The binder covered a largely helical surface of the target, where aromatic and aliphatic side chains lay alongside a few charged ones. That target was a Zf-RVT domain-containing protein from Cephalotus follicularis, and the binder was an 87-residue minibinder that met it mainly through helices 3, 4 and 5.

Target sequence: MVWREVLLMCNIVRPLLSWAEEVLWMSTHARGSAFHHTVRRLAFAATVYHLWMERNRRCFMNAFLPCQEIIRLVKQDVCGKLASGNSYPSCDRYHSLCVNWGVPLVEVN

Starting binder sequence: MMEKIEEAAEKAIKKEISNEEIVKVLEEGIEKVKSKSVRERLRLFVEMNRKDKMALVILLLFIAARISSSMKEYDKVWDKVIEFLLQ

Modelled complex:
């Protein structure tokens, strides 16, 4: 399940919800400028887009991407956006997120 | 371009924009995406989903992520798209 893996990469451990409940959860738990909220917002958008693209691919090309490939595309989109010069305080929580998403940590001295 | 995307999402919340009008905004935004292969796939996505307003609004958000120069610009679009989806 692609969405479950994306949530785990955001360090979110909870049962999966319905579409409407997932949107509501993001509207309340992905607000603000903190780094982990930024990751959640980017991950949500990329995942929804790529899952929708996969549905289109199945309809028009009769082809499938495995879940790991969809996750890789999501990581690529999120990492690409985050890597544009983000610098964050030393924090174990943020280090884990950066490792999960493949974003280099750059601390400003 | 980010202002046009945010405005389109806002108008979608208010039910003041047609699918065709959203598509025009999307096509303009797609031209700002640097990768040729990504632009081509996005154009196909638009055509496959021209009649699905939810898909078009979600695509506004994805394009905003790729072309915005700051997270503040992206977050403005994110707020509107989430509001649209919560309706």
């Amino acid at each position: 399940m692609v969405w479950r893996e994306v949530l785990l990469m955001c360090n979110i451990v909870r049962p999966l919800l319905s579409w409407a409940e997932e949107v509501l959860w993001m509207s309340t738990h992905a607000r603000g400028s903190a780094f982990h909220h930024t990751v959640r917002r980017l991950a949500f958008a990329a995942t929804v887009y790529h899952l929708w693209m996969e549905r289109n691919r199945r309809c028009f090309m009769n082809a499938f991407l495995p879940c790991q490939e969809i996750i890789r595309l999501v990581k690529q989109d999120v990492c690409g956006k985050l890597a544009s010069g983000n610098s964050y305080p030393s924090c174990d929580r943020y280090h884990s997120l950066c490792v999960n998403w493949g974003v280099p940590l750059v601390e400003v001295n | 371009m980010m202002e046009k995307i945010e405005e389109a999402a806002e108008k979608a919340i208010k039910k003041e924009i047609s699918n065709e009008e959203i598509v025009k905004v999307l096509e303009e935004g797609i031209e700002k995406v640097k990768s040729k292969s990504v632009r081509e796939r996005l154009r196909l996505f638009v055509e496959m989903n021209r009649k699905d307003k939810m898909a078009l609004v979600i695509l506004l958000l994805f394009i905003a992520a790729r072309i915005s120069s700051s997270m503040k610009e992206y977050d403005k679009v994110w707020d509107k798209v989430i509001e649209f989806l919560l309706q």

Every structure and every change in binding here was computed, not measured. Each variant was ranked against the parent sequence, meaning the best design up to that point.

## Variant 1: F62I

For F62I, the predicted outcome was a large loss of affinity. Binder F62, in helix 4, had rested against target A46, Y49 and D77. With isoleucine there, the binder could not be placed reliably, perhaps because a short, branched side chain could not fill the space of a flat ring. F62 stayed.

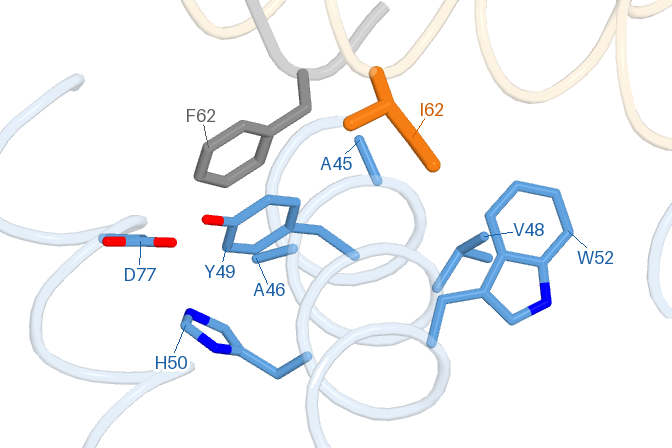
F62I is shown with the old side chain in gray, the new one in orange, and target residues including A46, Y49 and D77 in blue. In every panel, a dashed line is a polar contact in that particular model; the text goes by what most predictions agree on, which may be fewer bonds.

## Variant 2: F62L

F62L was predicted to impair binding, though less severely. Leucine kept target Y49 but traded A46 and D77 for A45, V48 and W52, and neighboring contacts shifted, with binder L59 moving from target Y49 to W52. Hydrophobicity alone seemed insufficient at this position, and the parent sequence stood.

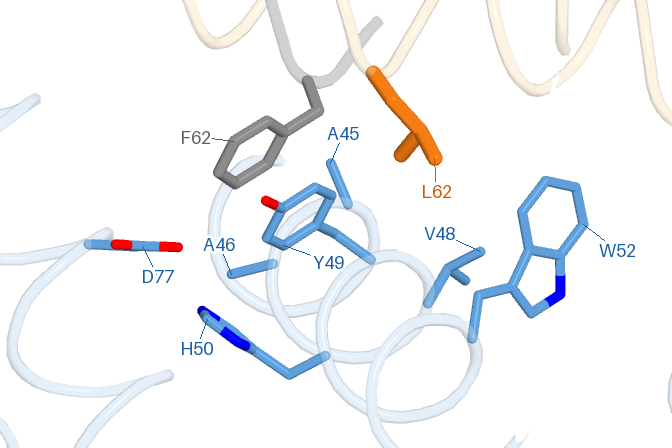
F62L is shown among target A45, A46, V48, Y49, W52 and D77.

## Variant 3: I82R

Carrying I82R, the binder was expected to attach far less firmly. Its I82, in helix 5, had nestled against target V23, S27 and F44, and the variant gave no dependable complex. A long, charged side chain plausibly suited this mostly nonpolar patch poorly. The mutation was dropped.

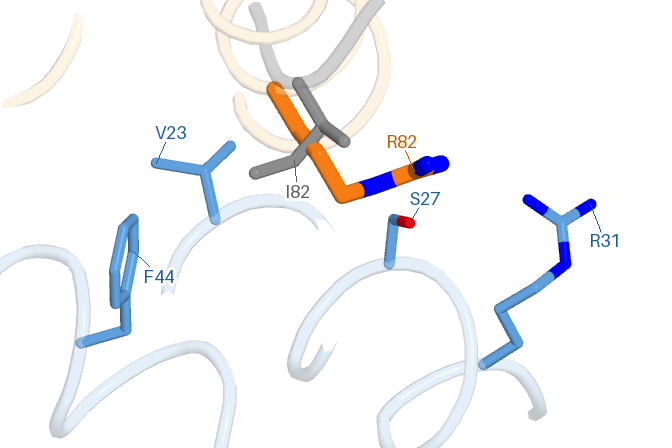
I82R is shown near target V23, S27, R31 and F44.

## Variant 4: L42D and R66N

Relative to the parent sequence, L42D with R66N made a far poorer predicted binder. Binder L42, in helix 3, had leaned on target Y49, while R66, in helix 4, had formed a salt bridge with target D77. No trustworthy arrangement emerged. Losing either the nonpolar contact or the charge pair could have been responsible, and neither mutation was kept.

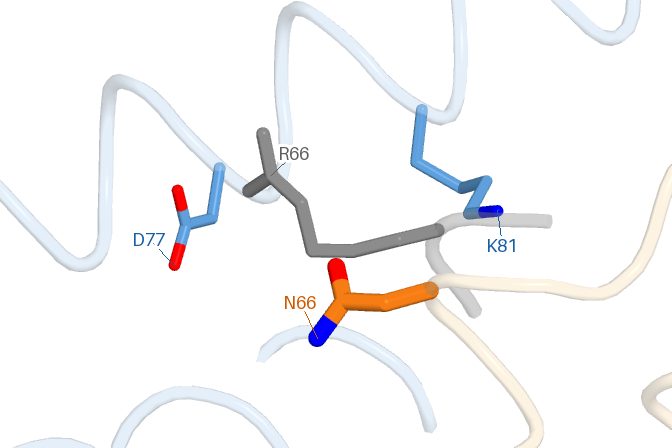
R66N is shown with target D77 and K81.

## Variant 5: S68V and S70Q

For S68V with S70Q, computed binding was much lower. In the binder's loop, S68 had hydrogen-bonded to target K81 through both backbone and side chain, whereas S70 only grazed it. Valine lacks the hydroxyl, which offered one explanation, but the variant's placement was uncertain and the mutations were not separated. Both serines remained.

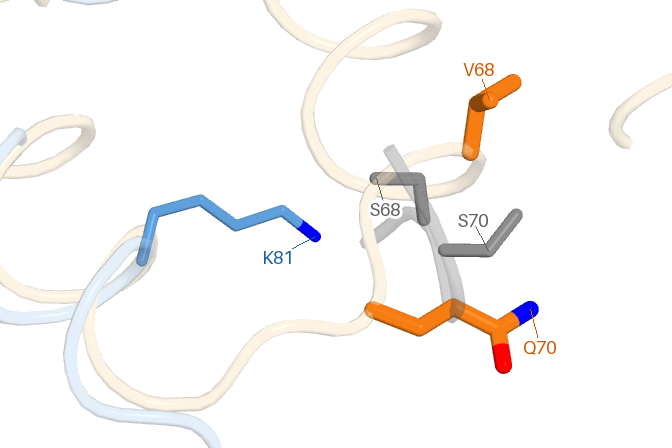
S68V and S70Q are shown near target K81, with the variant laid onto the earlier design's pose.

## Variant 6: R41W and W78E

The prediction for R41W with W78E was a steep loss of affinity. The binder's R41, in helix 3, had scarcely reached target M53, but its W78, in helix 5, had lain across target M26, A30 and R41. Replacing that broad ring with a small acid seemed the likelier cause, although there was no reliable complex to inspect. The pair was set aside.

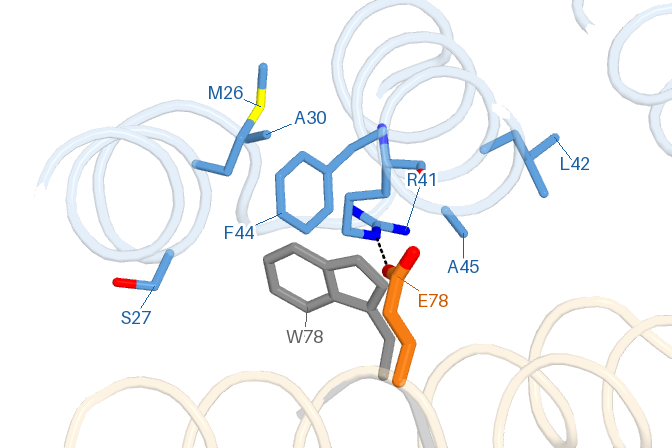
W78E is shown with target residues including M26, A30, R41 and F44.

## Variant 7: L59F

L59F made no appreciable difference to predicted binding. In helix 4, phenylalanine met target Y49 just as leucine had, and binder F45 picked up target N56. The larger ring apparently added little, so the parent sequence kept L59.

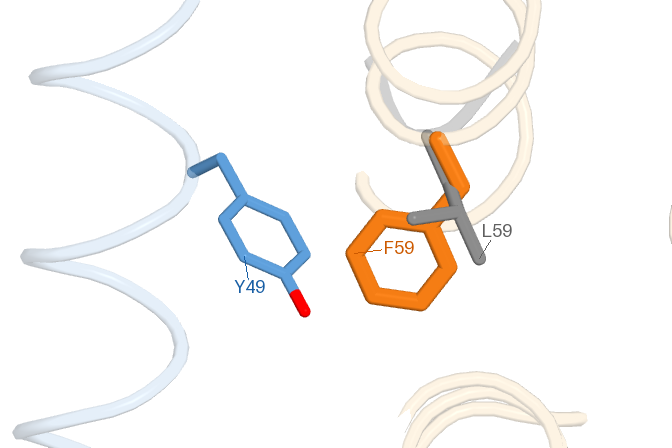
L59F is shown beside target Y49.

## Variant 8: A65L

With A65L, the binder was expected to hold the target more firmly. This helix 4 position made a backbone hydrogen bond to target K81 both before and after, so the contacts did not explain the gain. Leucine may have filled space that alanine left open. A65L entered the parent sequence.

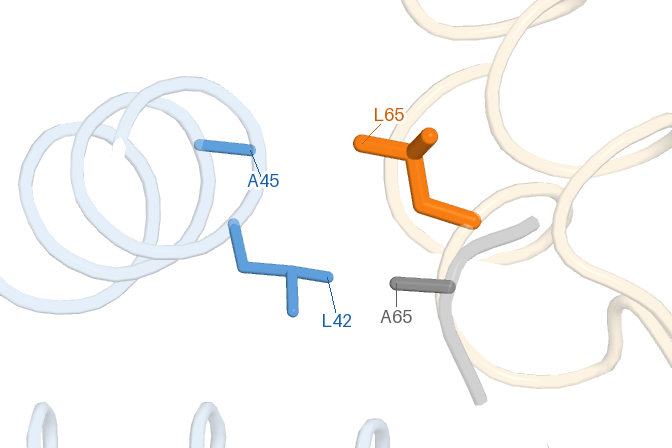
A65L is shown with target L42 and A45.

## Variant 9: F45M and I82E

Against the new parent sequence, F45M with I82E gave a poorer predicted binder. In helix 3, binder F45 had touched target M53 and N56, and methionine kept only M53. At binder position 82, glutamate lost target F44 but gained a hydrogen bond to the S27 backbone and a salt bridge with R31. The new polar contacts may not have repaid the lost packing. Neither mutation went forward.

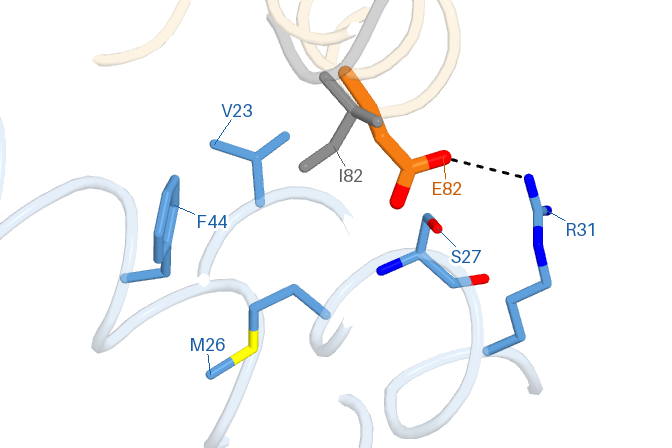
I82E is shown with target residues including S27, R31 and F44.

## Variant 10: L42Y and F45G

For L42Y with F45G, modelled binding fell sharply. These helix 3 positions had covered target Y49, M53 and N56, and the variant found no convincing fit. Glycine removed a side chain and may have loosened the helix, while tyrosine may have crowded target Y49. Both were discarded.

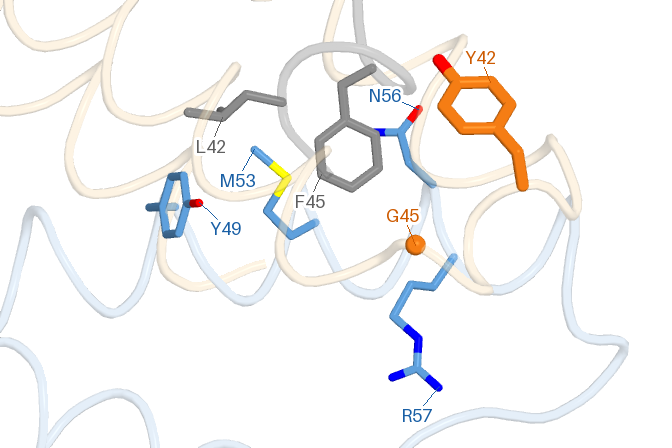
L42Y and F45G are shown near target Y49, M53, N56 and R57, with the variant laid onto the earlier design's pose.

## Variant 11: F45A and Y74W

The predicted outcome of F45A with Y74W was essentially unchanged affinity. Binder A45 still touched target M53 but lost N56. In helix 5, binder Y74 had contacted target L42 and K81, whereas tryptophan lay against R41, L42 and A45. Either both mutations were mild or their effects cancelled, and the parent sequence stayed as it was.

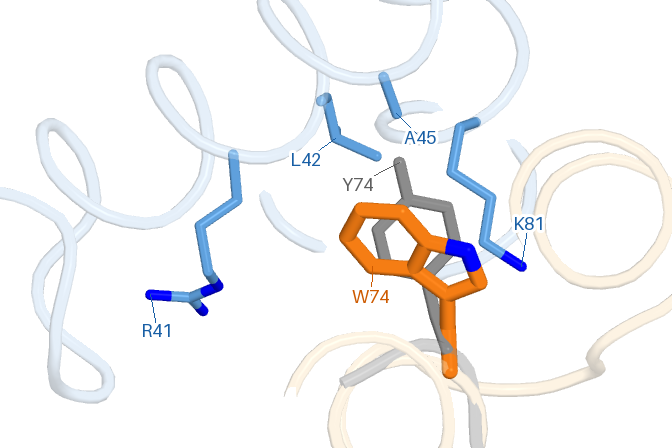
Y74W is shown with target R41, L42, A45 and K81.

## Variant 12: Y74F

Y74F was predicted to improve binding. Without the hydroxyl, the ring left target K81 and settled against R41, L42 and A45, suggesting that this patch suited a plain nonpolar ring. Tryptophan had reached the same residues, but F45A obscured its individual effect. Y74F joined A65L in the parent sequence.

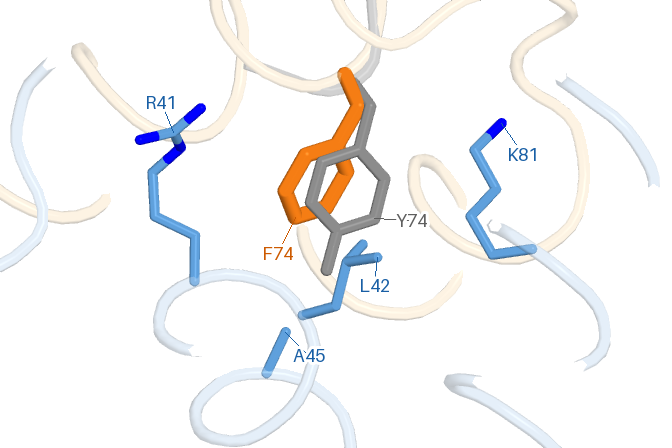
Y74F is shown with target R41, L42, A45 and K81.

## Variant 13: S68W

Carrying S68W, the binder was expected to attach less firmly. Tryptophan kept the loop's backbone hydrogen bond to target K81 but replaced the side-chain bond with packing. Elsewhere, binder I82 gained target V23, while binder F45, M54 and M71 lost target W52, W19 and L42, respectively. A small hydrogen-bonding residue seemed preferable here, and S68 stayed.

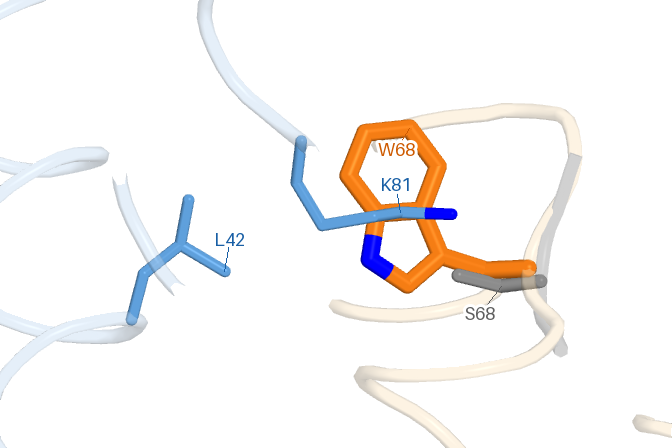
S68W is shown with target L42 and K81.

## Variant 14: L42R and L61I

Compared with the parent sequence, L42R with L61I made a much weaker predicted binder. Binder L42 had sat against target Y49, and L61, in helix 4, against target A45. The variant's position on the target was unresolved. The added charge or the altered branching could have disturbed the fit, and both leucines were retained.

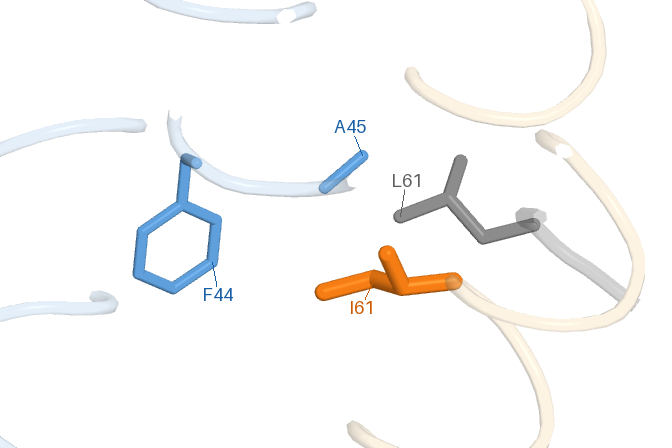
L61I is shown with target F44 and A45.

## Variant 15: D52N and F62Y

For D52N with F62Y, computed binding was higher. Binder position 52, in a loop, only brushed target W52 before and after. Binder Y62 preserved the ring's contacts with target A46, Y49 and D77 and added a hydrogen bond to D77. That bond was a plausible cause, though removing the loop's charge may also have mattered. Both mutations were carried forward.

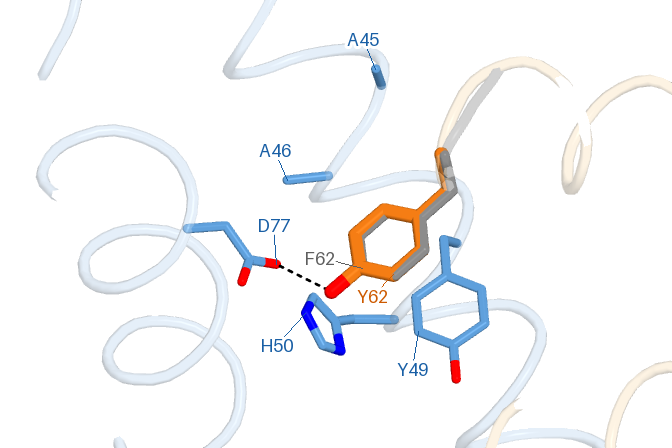
F62Y is shown with target A45, A46, Y49, H50 and D77.

## Variant 16: S69H

For S69H, the prediction was little or no change in affinity. Serine and histidine alike only skimmed target K81 from the binder's loop, so this position seemed peripheral. The mutation was not adopted.

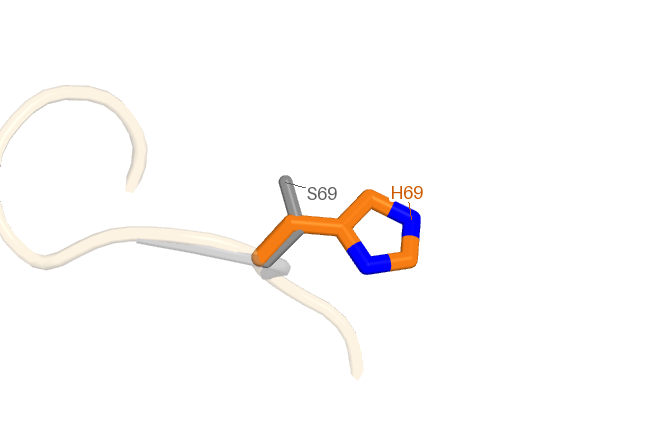
S69H is shown with no target residue close enough to be drawn.

## The resulting design

The best design combined D52N, F62Y, A65L and Y74F, and its predicted binding was far better than that of the start. In its confidently modelled interface, binder L65 rested on target L42 and A46, which supported the idea that leucine filled spare room.

Final binder sequence: MMEKIEEAAEKAIKKEISNEEIVKVLEEGIEKVKSKSVRERLRLFVEMNRKNKMALVILLLYIALRISSSMKEFDKVWDKVIEFLLQ

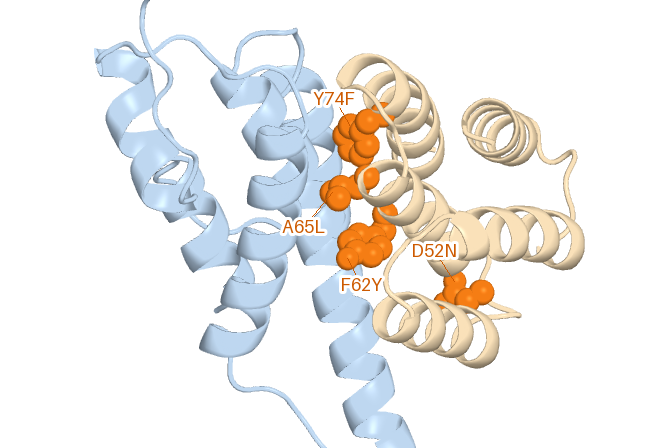
The whole final complex is shown with the target in pale blue, the binder in pale orange, and the side chains that differ from the start as orange spheres.

## What the target wanted

The predictions favored a broad hydrophobic binder face with a few well-placed polar groups. On the binder, that meant an aromatic ring at 62, with tyrosine able to hydrogen-bond to target D77, plus leucine at 65 and phenylalanine at 74 around target L42. They also favored a nonpolar residue at 82 and serine at 68, beside target K81. Binder L42, L61, R66 and W78 looked worth preserving, although that evidence came only from paired mutations, while positions 59 and 69 tolerated the replacements tried.

The predictions argued against aliphatic residues at binder position 62, bulk at 68 and charge at 82, and more tentatively against charge at 42 or 78 and glycine at 45. Overall, they favored adding a polar contact where the existing packing could be kept.